# Designing a minibinder against an acyl-CoA thioesterase

The target is an acyl-CoA thioesterase from Gammaproteobacteria. Its site consists mostly of strands, with a neighbouring loop and a short helical stretch, and the binder is a helical miniprotein of 64 residues.

Target sequence: MNLAQFTHITEEHVRWGDCDMLGHVNNTLFLRYIESARIAYIEEVMHSDLLPGAQVGWVIADLHCNFRGQLHYPAKLETGSRITRVGSSSATIEAAIFANGEPAPVFTSTAVIVWCDYQEGKSLRIPDRIREAIRGHEGDVEGL

Starting binder: SEPEEEIEAFRQELKARLANVPDGDTYTKDLIQHIMIVLDYKEGEDPKRGLAFMERVKRNFLGQ

Backbone model:
């Protein structure tokens, strides 16, 4: 697995305040870095609005993570994201965080995101415009 | 009982809990709505997955 396998790349830096007293980035912050990358993918690739008060949007239904290495301050992070599957109401997004240009990722994840009506508490079929946007960005994807 | 019947009974319990959440408690409203969305999604994939999710929610969030 390397950064070139991903279709969407975001950059971020470890902040001094992200580290604990031992100089390590707390594992929970990896989830924040991944969340930022996922939001960027949704906004930039899917053209999906994530503003407060929206009646429809995305939620996470499943998240699987592998912590593969430690992060320290300072570090430049490059997070690769890609969608590998689209179902009726869901999409699977894979992500990996790479630090300081190193070839091996420090963190990998697979998330299932679901298109939904927030107020009714129901999953909804992903609109054709979002399906077409994913296809245009990813090319061939399982389920498209 | 059938998985679908158990899941539907649980969905109705969630709807009732949601209706009783005070208006200012947006955290609890959002949490219940999120649980309902994931329940709906997992049931649609496979009733057994819906049931497993329901049991996890009961144990971890409802003290059951």
């Amino acid at each position: 697995m390397n950064l070139a396998q991903f279709t969407h790349i975001t950059e971020e830096h470890v902040r001094w305040g992200d580290c604990d007293m031992l100089g390590h980035v707390n594992n929970t912050l990896f989830l924040r870095y991944i969340e930022s990358a996922r939001i960027a993918y949704i906004e930039e690739v899917m053209h999906s609005d994530l503003l407060p008060g929206a009646q429809v949007g995305w939620v996470i239904a499943d998240l699987h993570c592998n912590f593969r290495g430690q992060l320290h301050y300072p570090a430049k992070l490059e997070t690769g994201s890609r969608i590998t599957r689209v179902g009726s109401s869901s999409a699977t997004i894979e992500a990996a965080i790479f630090a300081n240009g190193e070839p091996a990722p420090v963190f990998t994840s697979t998330a299932v995101i679901v298109w939904c009506d927030y107020q009714e508490g129901k999953s909804l079929r992903i609109p054709d415009r979002i399906r077409e946007a994913i296809r245009g960005h990813e090319g061939d994807v399982e389920g498209l | 009982s059938e998985p679908e019947e158990e899941i539907e009974a649980f969905r109705q319990e969630l709807k009732a809990r949601l209706a009783n959440v005070p208006d200012g408690d947006t955290y609890t409203k959002d949490l219940i709505q999120h649980i309902m969305i994931v329940l709906d999604y997992k049931e649609g994939e496979d009733p057994k997955r819906g049931l497993a999710f329901m049991e996890r929610v009961k144990r971890n969030f409802l003290g059951q």

Every structure and binding outcome here is predicted by computation, not measured. Each round mutates the reference, meaning the best design so far, and only an improvement is carried forward. Residues belong to the binder unless labelled as the target's.

## Helix 2 and the target's strands

Round 1 changes H to V at position 34 and K to H at position 42. H34 rests on target V59 and hydrogen-bonds to the backbone of target I60, while K42 forms a salt bridge with target D62. For this pair, the model expects binding to fall. The variant cannot be placed reliably, so its contacts are unknown; losing either polar interaction could be responsible.

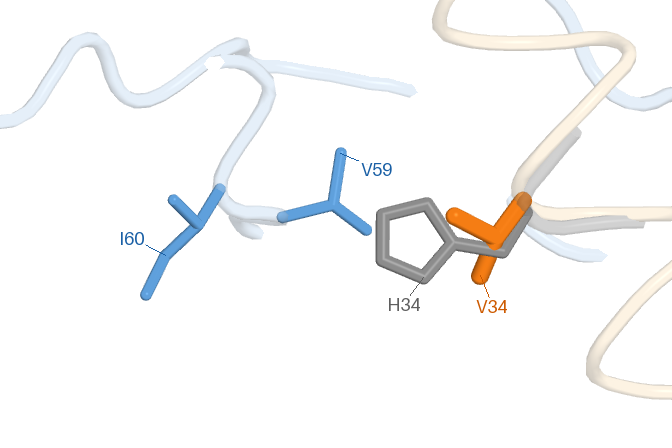
H to V at position 34 beside target V59 and I60, with the old side chain gray, the new one orange and target residues blue. The close-ups each come from a single predicted structure, whose polar contacts are dashed; some don't hold up in repeat predictions, and the text doesn't count them.

Round 2 changes M to Y at position 36 and D to A at position 40. M36 touches target G121; D40 lies against target K122 and hydrogen-bonds to the backbone and side chain of target S123. The variant's predicted affinity appears far lower than the reference's. No dependable pose emerges. Alanine cannot make aspartate's hydrogen bonds, though the bulky tyrosine may also contribute.

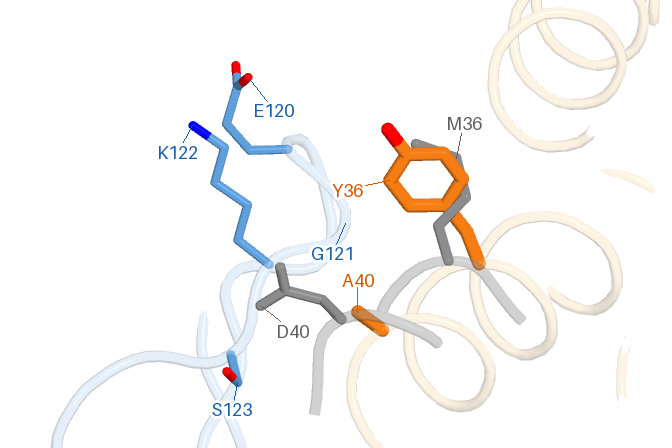
M to Y at position 36 and D to A at position 40, with target E120 through S123.

Round 3 changes I to Y at position 37 and K to R at position 42. I37 nestles among target V59, C116, Y118, G121 and K122, and K42 pairs with target D62. The computed call is that binding is sharply down. The binder's placement becomes uncertain. Arginine keeps the charge, so crowding by tyrosine is the likelier, though unproven, cause.

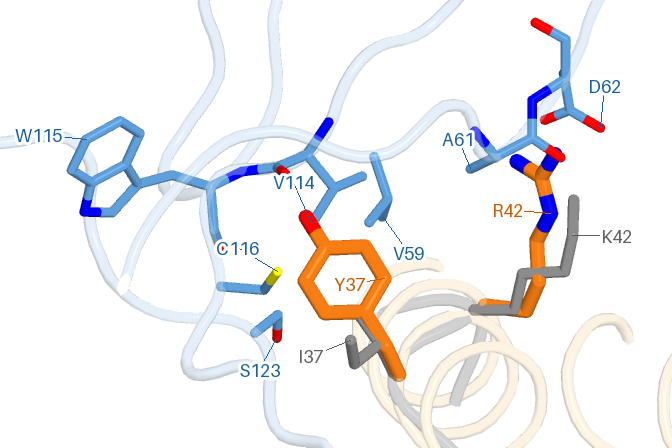
I to Y at position 37 and K to R at position 42, laid onto the reference pose near target V59, D62 and C116.

## Around target Y118 and S123

Round 4 changes Q to R at position 33 and E to K at position 43. Q33 only grazes target Y118, Q119 and G121, and E43 has no lasting contact. The prediction flags a possible affinity gain, and this variant becomes the reference. R33 lies along target Y118 and Q119, hydrogen-bonding to the latter. New hydrogen bonds also join R11 to the target G121 backbone and D30 to target Y118, while Y41 loses one to target S90. Arginine's reach plausibly helps, although K43 may contribute.

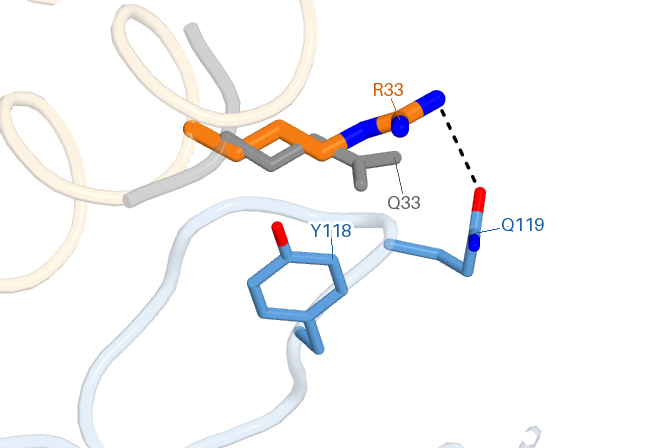
Q to R at position 33, with target Y118 and Q119.

Round 5 changes D to N at position 30 and Y to Q at position 41. D30 hydrogen-bonds to target Y118, and Y41 covers target A61, S90, V112 and V114. The model expects binding to fall steeply. It finds no convincing arrangement, perhaps because glutamine cannot replace a ring on this largely nonpolar patch.

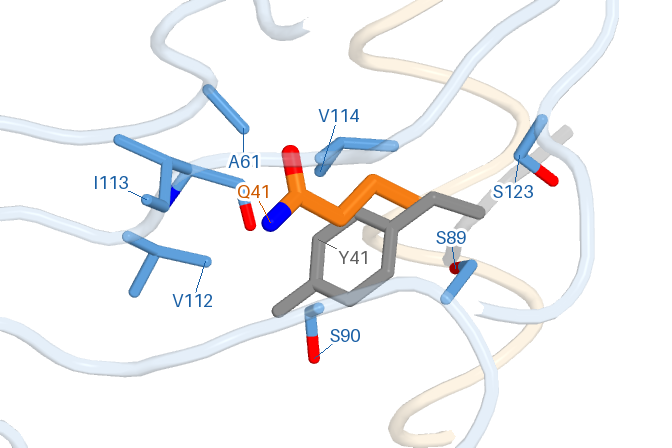
Y to Q at position 41, laid onto the reference pose near target A61, S90, V112 and V114.

Round 6 changes R to L at position 33 and D to E at position 40. R33 contacts target Y118 and Q119, and D40 engages target K122 and S123. Modelled affinity seems lower than the reference's. E40 keeps aspartate's contacts, but L33 touches only target Y118, and the D30 hydrogen bond disappears. These losses may outweigh Y41 regaining its bond to target S90.

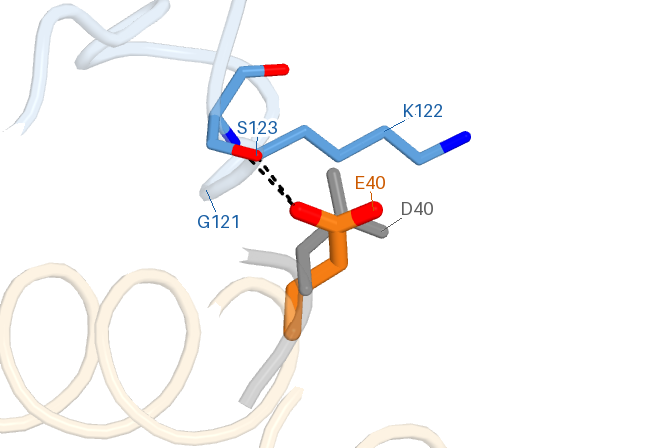
D to E at position 40, with target G121, K122 and S123.

Round 7 changes I to M at position 37 and D to L at position 40. I37 sits against target V59, C116, Y118 and G121, and D40 bonds to target S123. Here the predicted call is that binding is far down. No trustworthy pose results. Leucine's side chain cannot hydrogen-bond, and flexible methionine may fit less well than branched isoleucine.

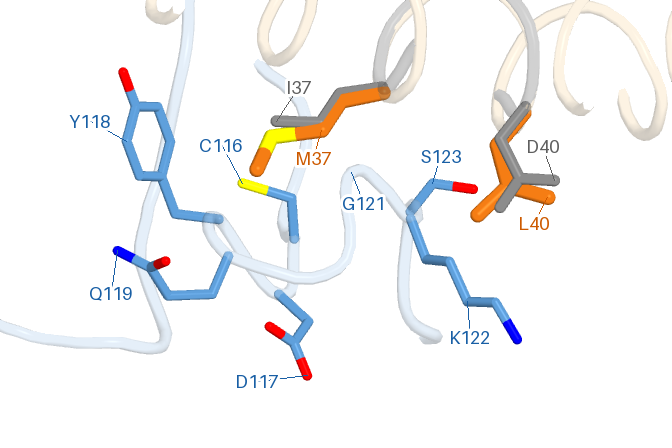
I to M at position 37 and D to L at position 40, laid onto the reference pose near target C116, Y118 and S123.

## The strand from target V59 to D62

Round 8 changes H to M at position 34 and V to L at position 38. H34 contacts target V59 and I60, and V38 touches target A61. The model flags a possible affinity loss. Both new residues keep the nonpolar contacts, and I37 regains a backbone hydrogen bond with target G121. However, the bond to the target I60 backbone is gone, which may explain the drop.

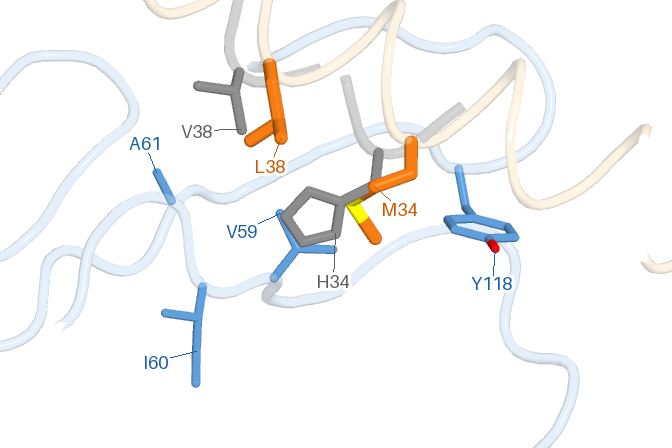
H to M at position 34 and V to L at position 38, with target V59, I60 and A61.

Round 9 changes Y to A at position 27 and K to Y at position 42. In the current reference, neither residue holds a stable target contact. The model expects binding to rise, and both mutations join the reference. A27 makes no contact and Y42 only brushes target A61 and D62, but R49 in helix 3 now forms a salt bridge with target D62. The benefit may therefore be indirect.

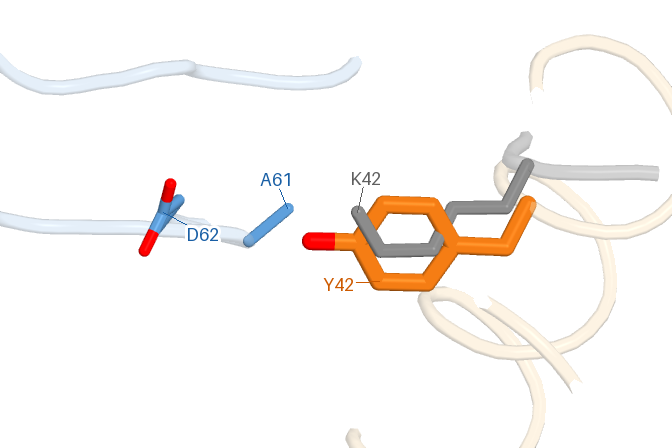
K to Y at position 42, with target A61 and D62.

## The rim from target Y118 to G121

Round 10 changes R to Y at position 33 and R to I at position 49. R33 leans on target Y118 and Q119, and R49 pairs with target D62. Compared with the reference, predicted affinity looks lower. Y33 only skims the target, I49 makes no lasting contact, and D30 loses its hydrogen bond. As in round 6, a looser hold around target Y118 is a plausible cause.

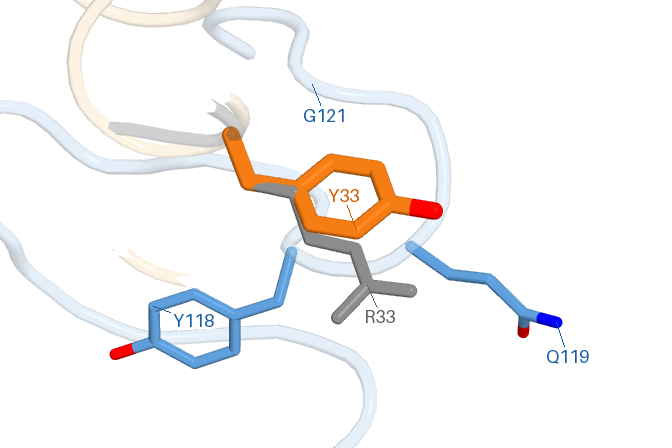
R to Y at position 33, with target Y118, Q119 and G121.

Round 11 changes E to A at position 4 and M to L at position 36. E4, in helix 1, has no regular target partner, and M36 touches target G121. The computed call is that binding is flat, so the reference stays. A4 remains unengaged and L36 keeps the contact, suggesting that leucine can stand in for methionine.

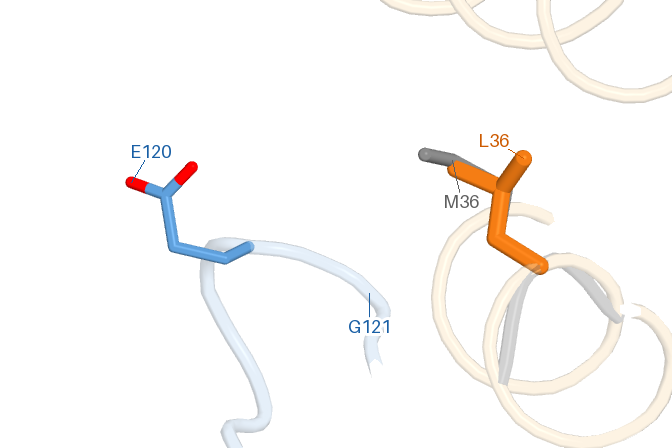
M to L at position 36, with target E120 and G121.

Round 12 changes R to N at position 33 and H to E at position 34. R33 meets target Y118 and Q119, and H34 meets target V59 and I60. The prediction flags a possible loss of affinity. N33 hydrogen-bonds to the target Y118 backbone, but E34 hardly reaches target V59 and makes no bond to target I60. D30 loses its hydrogen bond and M36 its contact, so the new bond probably cannot compensate.

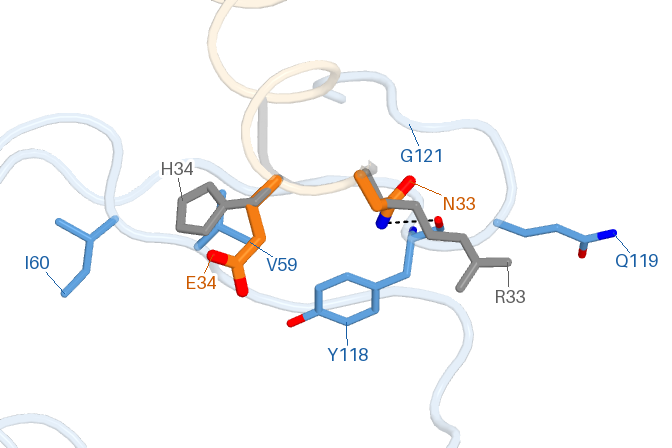
R to N at position 33 and H to E at position 34, with target V59, I60, Y118 and Q119.

Round 13 changes Q to E at position 12 and M to L at position 36. Q12, in helix 1, lacks a persistent contact, and M36 rests on target G121. The model expects binding to hold, and the reference is unchanged. E12 finds no partner and L36 again touches target G121, which supports the reading of round 11.

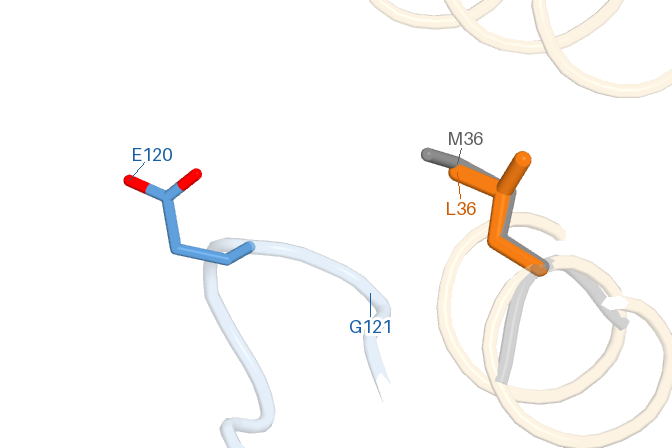
M to L at position 36, beside target E120 and G121.

## The target's loop and the length of helix 2

Round 14 changes Y to F at position 41 and E to R at position 45. Y41 covers target A61, S90, V112 and V114, while E45 lightly touches target R85 and S88. Computed affinity seems lower than the reference's. F41 covers the same patch and R45 grazes target S88 and S89, so the contacts offer little explanation. The missing hydroxyl or a positive charge near target R85 could matter.

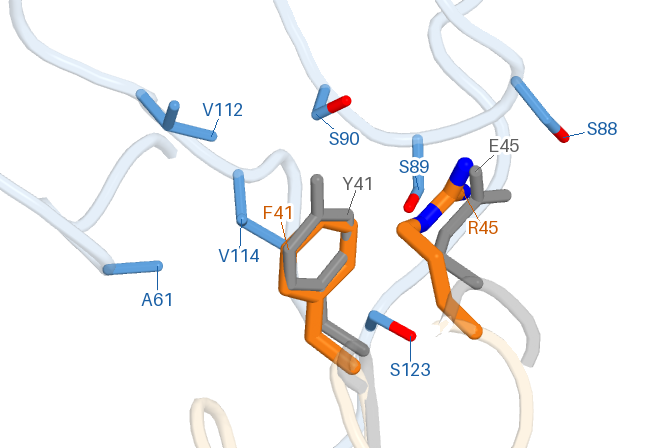
Y to F at position 41 and E to R at position 45, with target A61, S88 through S90, V112 and V114.

Round 15 changes E to A at position 4 and R to G at position 49. E4 has no stable contact, and R49 forms the salt bridge with target D62. The predicted call is that binding is up, making this the new reference. Neither new residue engages the target, and H34 loses contact with target V59, but E45 settles against target G87 and S88, and D40 against target S123. Since A4 brings no evident gain in round 11, glycine may be what lets the binder reseat.

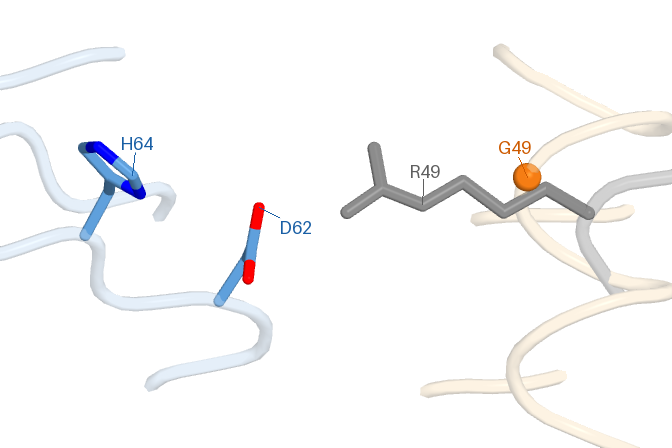
R to G at position 49, with target D62 and H64.

Round 16 changes D to M at position 30 and M to T at position 36. D30 lies against target Y118, and M36 against target G121. The model flags a possible affinity loss. M30 disengages, T36 scarcely reaches target G121, and R33 leaves target Q119, although H34 returns to target V59. Thinner coverage of the rim is the likely cost.

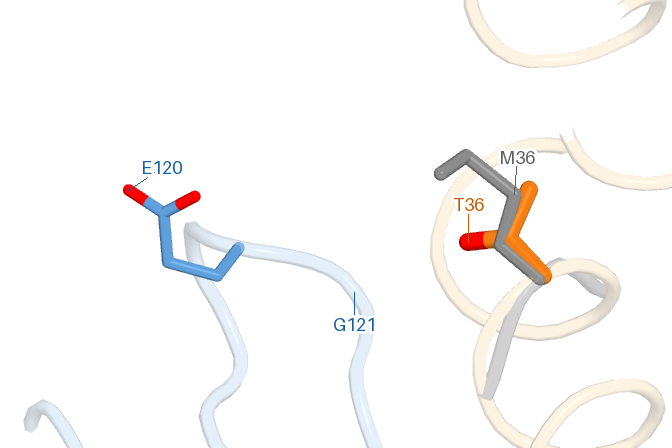
M to T at position 36, with target E120 and G121.

Round 17 changes I to Y at position 37 and Y to Q at position 41. I37 occupies the surface around target V59 and C116, and Y41 that around target V112 and V114. The model expects binding to fall greatly. No reliable pose is found, as in rounds 3 and 5, probably because both central nonpolar contacts are disturbed.

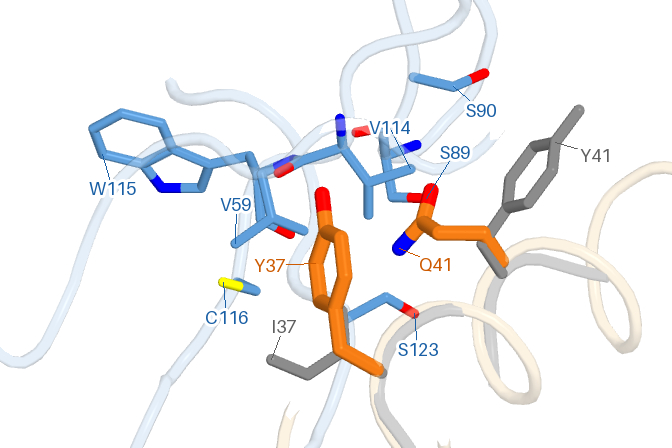
I to Y at position 37 and Y to Q at position 41, laid onto the reference pose near target V59, S90, V114 and C116.

## The whole interface

The best design comes from round 15: SEPAEEIEAFRQELKARLANVPDGDTATKDLIRHIMIVLDYYKGEDPKGGLAFMERVKRNFLGQ

It carries A4, A27, R33, Y42, K43 and G49, and is predicted to bind far better than the start.

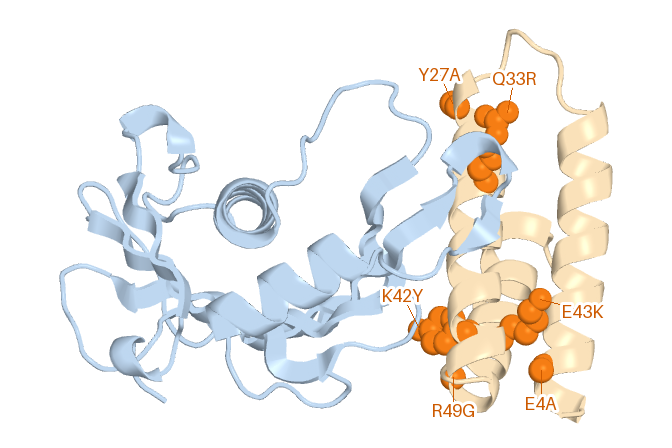
The final complex, with the target pale blue, the binder pale orange and side chains that differ from the start as orange spheres.

The predictions favor a nonpolar centre on helix 2: branched I37 against target V59 and C116, compact V38 on target A61, and aromatic Y41 over target V112 and V114. Around it they favor polar partners, with H34 bonding to the target I60 backbone, D40 to target S123, and E45 to target S89 and S90. At the rim, D30 and the long R33 cover target Y118, R11 bonds to the target G121 backbone, and position 36 accepts methionine or leucine. A salt bridge to target D62 appears dispensable.

Because the mutations come in pairs, individual preferences remain inferences. With that caution, the predictions argue against reshaping position 37, removing the ring at 41, replacing the arginine at 33, or giving up the hydrogen bonds at 34 and 40.